# Optimizing a nanobody against a Streptomyces peptidoglycan-binding protein

The target is a peptidoglycan-binding protein from Streptomyces, possibly a single domain of it.

Target sequence: MRKTGKSKALLATGTMMAALLGGVITASPANAAAPVFASGPAAAAAIHPCGETTIRTRSALTLIIVPRIRGSISTCYARQGMSGDYVYALQVNILVCYAGTPAATYIKNSGGADGVYGAGTRDAFKWIQRNVWGLTGSNVDGVYGPYARDHMLFALWWHTNTVPTTTNGRCSRYDV

Starting nanobody, numbered straight along the chain rather than by an antibody scheme: EVQLVESGGGLVQAGGSLRLSCVASGIIDDSDAMAWYRQPPGNERDWVATIKYDGTFYADSVKGRFTVSRDNAKNTLYLQMNSLEPEDTATYYCWDWDRDIWGQGTLVTVSS

A model of the two together, with the target as the first chain:
Amino acid sequence: MRKTGKSKALLATGTMMAALLGGVITASPANAAAPVFASGPAAAAAIHPCGETTIRTRSALTLIIVPRIRGSISTCYARQGMSGDYVYALQVNILVCYAGTPAATYIKNSGGADGVYGAGTRDAFKWIQRNVWGLTGSNVDGVYGPYARDHMLFALWWHTNTVPTTTNGRCSRYDV
Amino acid sequence: EVQLVESGGGLVQAGGSLRLSCVASGIIDDSDAMAWYRQPPGNERDWVATIKYDGTFYADSVKGRFTVSRDNAKNTLYLQMNSLEPEDTATYYCWDWDRDIWGQGTLVTVSS
């Protein structure tokens, strides 16, 4: 008899997982005006760094977790040198939604979803920018920004579980 | 313990087709992310294609020519390779991402 589908979702326990779902708004540095090439034309405008997460419901039972500044503002950037629950969420997106590709391998080989935007996370985004989104030149910068938010696959999470888990490899875009 | 065995490699002329199979000794299903990689002679192992629950990804060099698929009833992953080019000459490996296990490979040689 064939085994029923198994959960391949990254089981996240402890503080990182709870922070992602429950999200506590923290103060970010005001007016962080780093020039960010966050993939594509919209990224040419100055935007603020991400610092937190927000949730977007996809069904009665599922949601996605998106980097944000404050409230529901998700027009922000993340890049090498940054860290936090929003970086962890991005790394989970890559491990789940880009599984079996070099992008996921970059994350795996750099220690997995650890909430630290290091060279592995940068290289994973560069790979996706070039090979999935077809970007070239200076637009392959390894930076999560508004273009990435709009084109990335986000892992679906069960929000009714006592221990939050991703769904069995299922993913959704930011705008559906 | 799950093991993966590739087959279907061989010698083929440019422009030809081959279908590779990767048989798993255990149960695989739609929730498994699986991939094909290839190692050209004297080079590093390169990603070719990935299949997961909700989609597929292909390297640019093989898009439109190669198709990854699976038959869960047979615990088998396939790679259909059409319009083969000499640059496709390599040992092809299947990879179970979730279990982190590799097959031992099957050699494909594309002659001009």
């Amino acid at each position: 008899m064939r085994k029923t589908g198994k959960s391949k979702a990254l089981l996240a326990t402890g503080t990182m997982m709870a922070a992602l779902l429950g999200g506590v708004i923290t103060a970010s540095p005001a007016n962080a005006a780093a020039p960010v090439f966050a993939s594509g034309p919209a990224a040419a405008a100055a935007i603020h760094p991400c610092g937190e997460t927000t949730i977007r419901t996809r069904s009665a039972l599922t949601l996605i977790i998106v980097p944000r500044i404050r409230g529901s503002i998700s027009t922000c950037y993340a890049r090498q040198g940054m860290s936090g629950d929003y970086v962890y969420a991005l790394q989970v997106n890559i491990l789940v939604c880009y599984a079996g590709t070099p992008a996921a391998t970059y994350i795996k080989n750099s220690g997995g979803a650890d909430g630290v935007y290091g060279a592995g996370t940068r290289d994973a985004f560069k790979w996706i920018q070039r090979n999935v989104w077809g970007l070239t030149g200076s637009n392959v910068d390894g930076v999560y920004g508004p273009y990435a938010r709009d084109h990335m696959l986000f892992a679906l999470w069960w929000h009714t579980n006592t221990v939050p888990t991703t769904t069995n490899g299922r993913c959704s875009r930011y705008d559906v | 313990e799950v093991q993966l065995v590739e087959s279907g490699g061989g010698l083929v002329q440019a422009g030809g087709s081959l279908r590779l199979s990767c048989v798993a000794s255990g149960i695989i299903d739609d929730s498994d992310a699986m991939a094909w990689y290839r190692q050209p002679p004297g080079n590093e192992r390169d990603w070719v294609a990935t299949i997961k629950y909700d989609g597929t990804f292909y390297a640019d060099s093989v898009k439109g020519r190669f198709t990854v698929s699976r038959d869960n009833a047979k615990n088998t992953l396939y790679l259909q390779m059409n319009s083969l080019e000499p640059e496709d000459t390599a040992t092809y490996y299947c990879w179970d991402w979730d279990r982190d296990i590799w097959g031992q490979g099957t050699l494909v040689t594309v002659s001009s």

All structures and binding effects here are computed, not measured, and any of them may be wrong.

## The tip of CDR2 and the middle of CDR3

Trial 1 makes three swaps in the starting nanobody: Y53R and G55R in CDR2, and D98G in CDR3. In the starting model, Y53 lies against the target's R170 and hydrogen-bonds to it. G55 has no lasting contact with the target, and D98 only grazes the target's K8.

Computed binding goes up, so the triple variant becomes the reference. R55 now hydrogen-bonds to the backbone of the target's C97 and G169 and rests against C97 and C171, where the glycine had no side chain to offer. R53 reaches the backbone of N168, but it also sits close to R170, which carries the same positive charge. G98 makes only a glancing contact with G5. The binding pose shifts as well, and K52 and W97 pick up new hydrogen bonds, to the backbone of V96 and to T105. A long, polar arginine probably suits the exposed backbone near position 55, but the three swaps came together, so none can claim the gain alone.

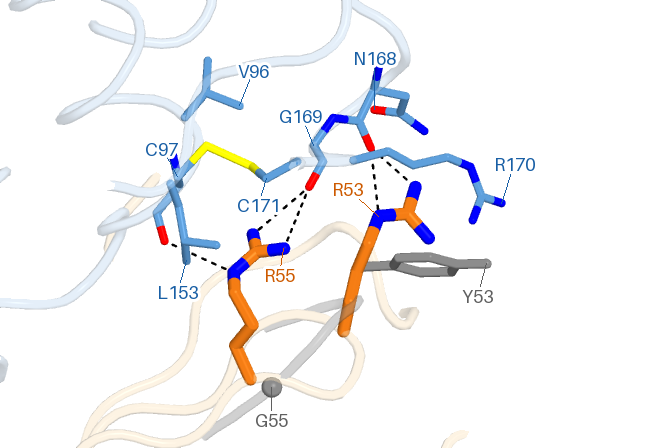
Close-up of Y53R and G55R, with the old side chains in gray, the new ones in orange and target residues V96, C97, L153, N168, G169, R170 and C171 in blue. These views use one predicted model apiece and draw its polar contacts as dashes; only those that persist from model to model count as bonds in the text.

## The far end of CDR3

Trial 2 is a single swap, D100N. In the starting model D100 forms a salt bridge with the target's K108; in the reference it has only a light contact with another lysine, K3.

This swap is predicted to diminish binding sharply, and the reference stays as it was. N100 has no lasting contact with the target, and the pose moves. Asparagine is close to aspartate in size but has no charge, so the likely loss is a negative charge facing a lysine-rich surface. The contact being lost was slight, though, so the contacts alone don't account for such a large drop.

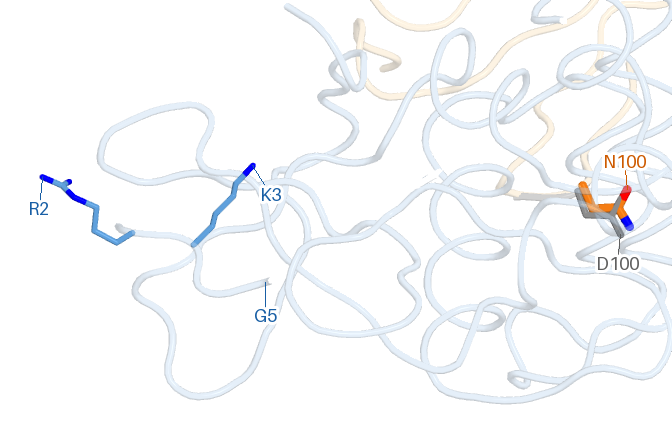
Close-up of D100N, with target residues R2, K3 and G5.

Trial 3 moves to the big aromatic residue of CDR3 with W97Q. W97 lies against the target's L95, A99, G100, A104 and K108. It also hydrogen-bonds to T105, and its own backbone bonds to K108.

Predicted binding is strongly reduced, and the reference is kept. The model finds no placement for Q97 that can be trusted, so there are no new contacts to read. The plausible reason is that glutamine is smaller and polar, and cannot replace the broad aromatic surface that tryptophan lays over this patch.

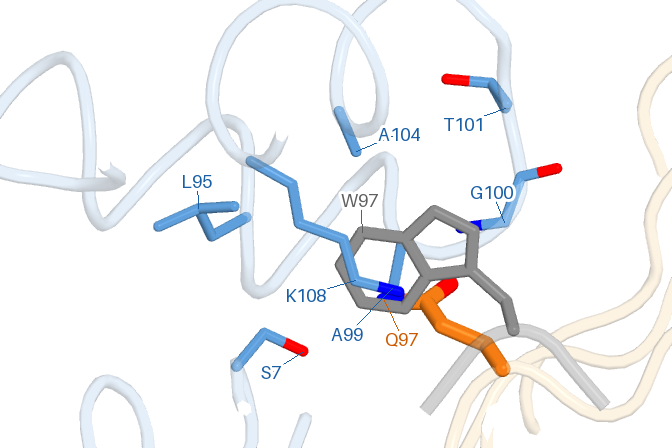
Close-up of W97Q, with the variant laid onto the earlier design's pose and target residues S7, L95, A99, G100, T101, A104 and K108.

## Along CDR2

Trial 4 changes three CDR2 residues at once: T50Q, K52Q and R53H. In the reference, T50 hydrogen-bonds to the backbone of the target's G100 and touches G100 and T101. K52 bonds to the backbone of V96 and rests on A99. R53 bonds to the backbone of N168 while sitting near the like-charged R170.

Computed binding goes down by a wide margin, so the reference is unchanged. None of the three new side chains gets a reliable position in the model. The set puts a larger residue at 50 and removes a full positive charge at 52, and either could matter, but nothing here separates the three swaps.

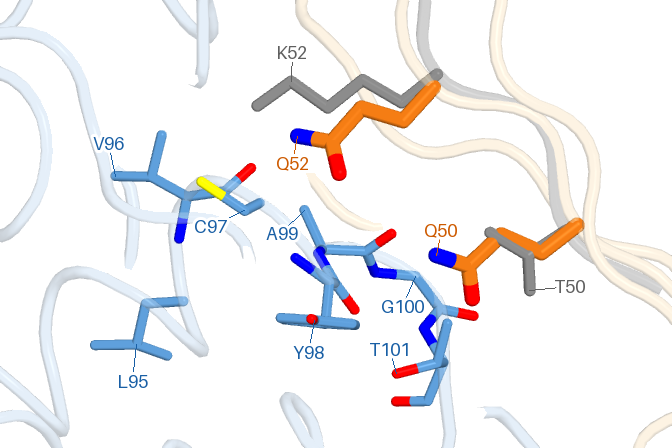
Close-up of T50Q and K52Q, with the variant laid onto the earlier design's pose and target residues L95, V96, C97, Y98, A99, G100 and T101.

Trial 5 returns to position 53 alone, with R53E. The arginine being replaced is the one just described, bonded to the backbone of N168 and crowded by R170.

Predicted binding is improved, and the E53 variant is the new reference. The improvement comes despite a shorter list of contacts: E53 rests on the target's G169, the bond to N168 is gone, and neighboring K52 loses its bond to the backbone of V96. A likely explanation is charge, since glutamate replaces a positive group near R170 with a negative one. The model shows no direct contact between E53 and R170, so any benefit would have to act over some distance.

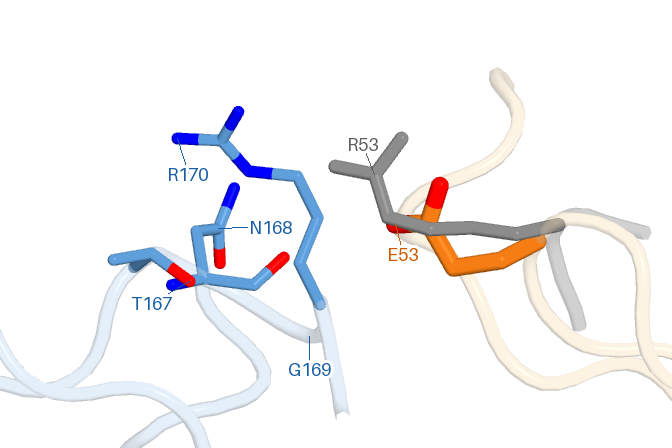
Close-up of R53E, with target residues T167, N168, G169 and R170.

## Back to the middle of CDR3

Trial 6 is G98R. G98 makes only faint contact with the target, near T4, K8 and K108.

The swap is predicted to weaken binding greatly, and the reference holds. R98 finds no lasting contact of its own, and the pose shifts around it. Some contacts appear, such as W95 against G100 and K52 against G169. Others vanish: E53 leaves G169, R55 leaves C97, and W97 loses its hydrogen bond to T105. An added positive charge beside K8 and K108 is probably unwelcome.

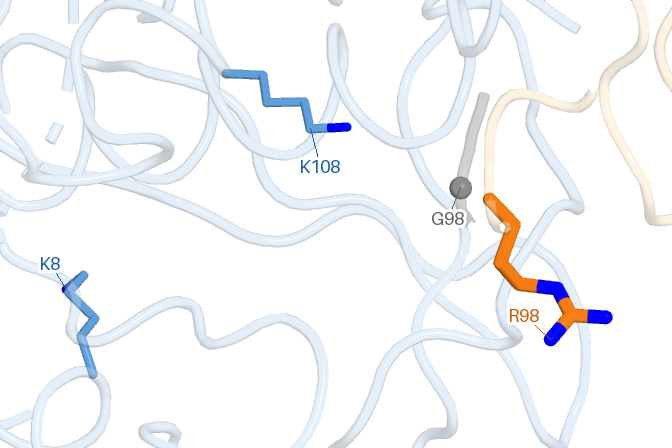
Close-up of G98R, with target residues K8 and K108.

## CDR1 and the start of CDR2

Trial 7 combines I28V and A35Y in CDR1 with T50W in CDR2. I28 has no lasting contact with the target, A35 lightly touches G100, and T50 both bonds to the backbone of G100 and lies against G100 and T101.

Predicted binding is much reduced, and the reference carries on. No dependable position emerges for any of the three new residues. Two of the swaps put large aromatic rings where small side chains sat close to G100, so crowding is a reasonable guess. The trial cannot say which swap does the harm.

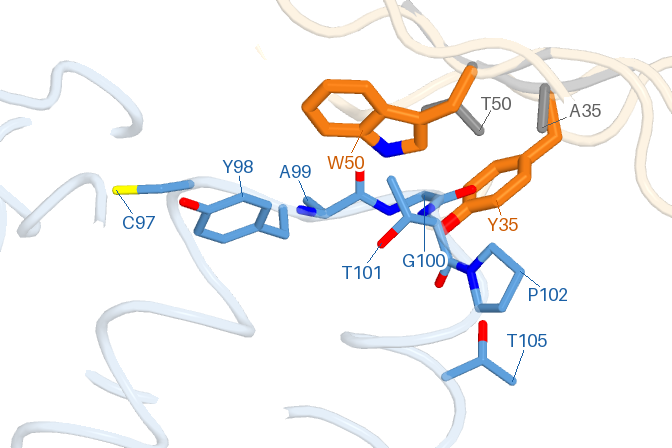
Close-up of T50W and A35Y, with the variant laid onto the earlier design's pose and target residues C97, Y98, A99, G100, T101, P102 and T105.

## The CDR3 tryptophan again

Trial 8 tries a gentler change at position 97, W97Y, which keeps an aromatic ring. The tryptophan still covers L95, A99, G100, A104 and K108, with hydrogen bonds from its side chain to T105 and from its backbone to K108.

Even so, computed binding goes down heavily, and the reference keeps its tryptophan. Y97 has no trustworthy placement in the model. Since tyrosine is aromatic but smaller, the size of the ring system seems to matter here as well as its aromatic character.

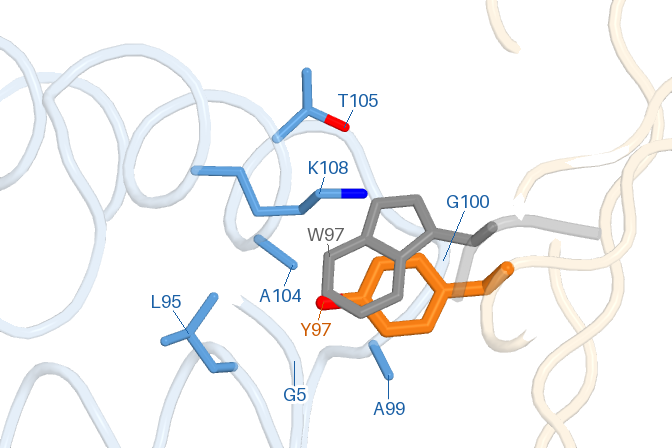
Close-up of W97Y, with target residues G5, L95, A99, G100, A104, T105 and K108.

## Swaps spread across all three loops

Trial 9 joins D29Y in CDR1, K52L in CDR2 and G98Q in CDR3. D29 has no lasting contact with the target, K52 rests on A99, and G98 lightly touches T4, K8 and K108.

Predicted binding is reduced, though less drastically than in the trial before, and the reference stays. Y29 still finds nothing to hold. L52 lies against C97 and A99, and Q98 just brushes A99. Meanwhile E53 loses G169 and R55 loses C97. Leucine does gain some nonpolar contact, but that evidently doesn't offset the rest of the package, and the blame cannot be divided among the three.

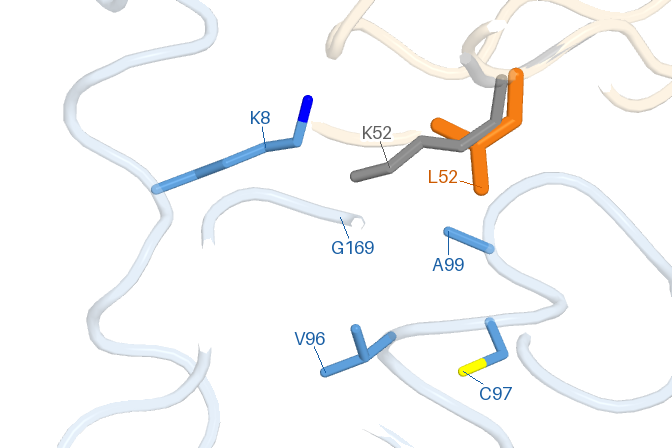
Close-up of K52L, with target residues K8, V96, C97, A99 and G169.

Trial 10 is R99P, in CDR3. R99 sits near the target's K8, a pairing of like charges that looks unfavorable on paper.

Yet the swap is predicted to diminish binding severely, and the reference is retained. P99 has no lasting contact. The pose shifts, E53 drops off G169, and W97 loses its bond to T105, while W95 gains G100. Relief from the like charge clearly doesn't decide the matter. Proline's rigidity may disturb the loop that carries W97, but the contacts can't confirm that.

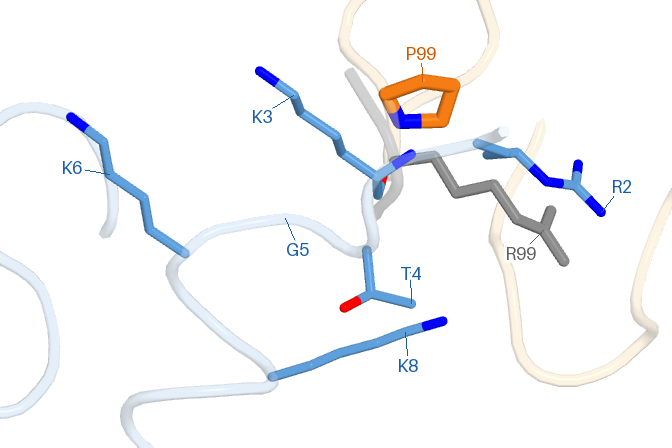
Close-up of R99P, with target residues R2, K3, T4, G5, K6 and K8.

## Fine detail in CDR2

Trial 11 tests E53V. In the reference, E53 rests on the target's G169.

Computed binding goes down, and the glutamate stays. V53 keeps only a slight touch on G169, and the pose shifts. Valine has no charge, which fits the idea that a negative group is useful near R170.

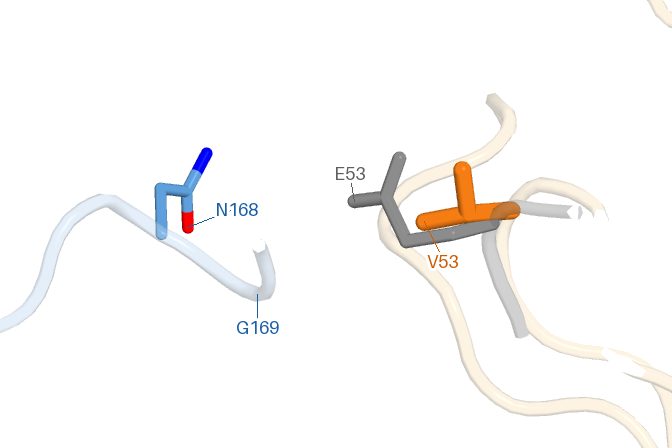
Close-up of E53V, with target residues N168 and G169.

Trial 12 is K52R, which keeps the positive charge and changes the group carrying it. K52 lies against the target's A99 and makes no steady hydrogen bond in the reference.

The swap is predicted to boost binding, and R52 enters the reference. R52 keeps A99 and adds a hydrogen bond to the backbone of V96. With a shift in pose, S31 in CDR1 now bonds to N168, while K63 gives up a bond to the backbone of N131. Arginine's greater capacity for hydrogen bonding may help.

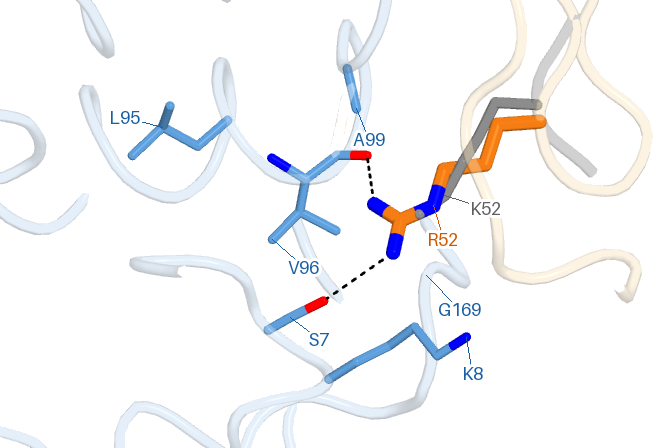
Close-up of K52R, with target residues S7, K8, L95, V96, A99 and G169.

Trial 13 puts that explanation under pressure with R52S, which removes the long side chain along with its bond to V96 and most of its contact with A99.

Predicted binding is essentially unchanged, so the reference keeps R52. S52 only skims A99. The pose moves again, S31 loses N168, and K63 regains the backbone of N131. The new contacts of R52 therefore don't appear decisive, and the reason for the previous gain remains open.

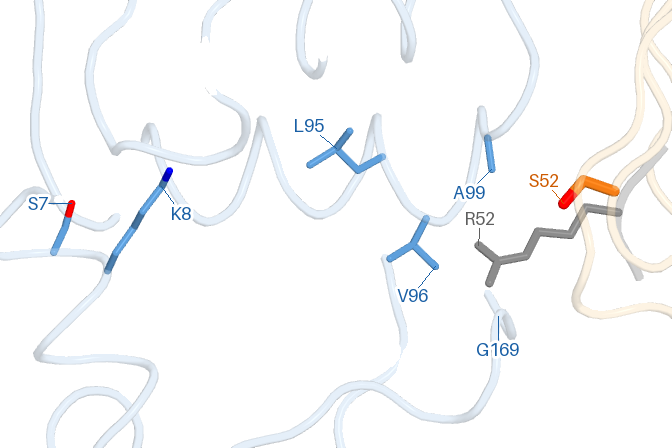
Close-up of R52S, with target residues S7, K8, L95, V96, A99 and G169.

Trial 14 swaps R55Y. R55 now hydrogen-bonds to the backbone of V96, C97 and G169, and lies against C97 and C171.

The result is a large predicted loss, and R55 remains. Y55 does make contacts, resting on L153 and C171 and bonding to the backbone of C171, but the arginine's bonds to V96, C97 and G169 are gone. W97 also loses its backbone bond to K108. Tyrosine probably can't match a long, charged side chain that serves several polar backbone groups.

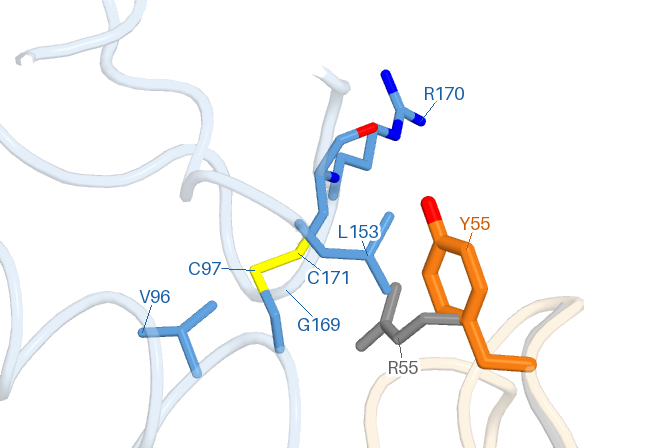
Close-up of R55Y, with target residues V96, C97, L153, G169, R170 and C171.

## Charge in place of the tryptophan

Trial 15 is W97D, which offers a negative charge to K108 in place of the aromatic surface over L95, A99, G100, A104 and K108.

Computed binding goes down steeply, and the reference is unchanged. D97 does form a salt bridge with K108 and touches G100, but contact with L95, A99 and A104 disappears, as does the bond to T105. One salt bridge seems a poor trade for that much surface.

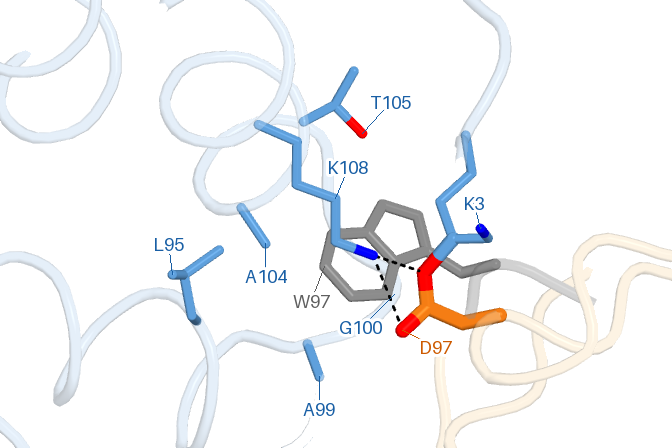
Close-up of W97D, with target residues K3, L95, A99, G100, A104, T105 and K108.

## The best design

The best design overall is the K52R variant from trial 12. It differs from the starting nanobody by K52R, Y53E, G55R and D98G, and its predicted binding is far better.

Best design: EVQLVESGGGLVQAGGSLRLSCVASGIIDDSDAMAWYRQPPGNERDWVATIREDRTFYADSVKGRFTVSRDNAKNTLYLQMNSLEPEDTATYYCWDWGRDIWGQGTLVTVSS

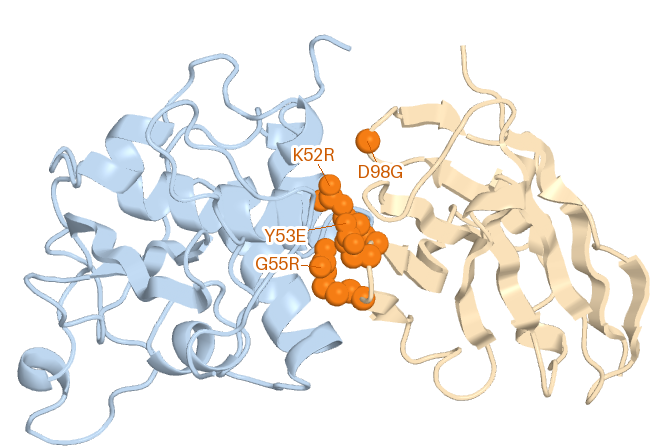
The whole final complex, with the target in pale blue, the binder in pale orange and the side chains that differ from the start as orange spheres.

## What this target wants from a binder

The predictions favor a large aromatic anchor in CDR3. W97 covers the patch from L95 to K108, and glutamine, tyrosine and aspartate are all predicted to be much worse there.

At position 55 they favor a long, positively charged side chain that can bond to the backbone of V96, C97 and G169. Arginine arrived there alongside other swaps, but its replacement by tyrosine alone is costly.

Position 53, near R170, does best with a negative charge: glutamate outranks both arginine and valine. Position 52 is more forgiving. Arginine ranks above lysine, yet serine does about as well as arginine.

In CDR3, the models favor keeping G98, D100 and R99. Arginine at 98 adds positive charge near K8 and K108, asparagine at 100 removes a negative one, and proline at 99 is harmful for reasons the contacts leave unclear. Positive charge is thus not bad everywhere: it looks useful at 55, where it meets backbone groups, and risky beside the target's lysines.

T50 and A35 sit close to G100, and larger residues there appeared only in combinations that did badly, so keeping them small is a cautious choice rather than a proven rule. A33, W47 and F57 also touch the target in the final model, but no trial changes them, so their importance remains untested.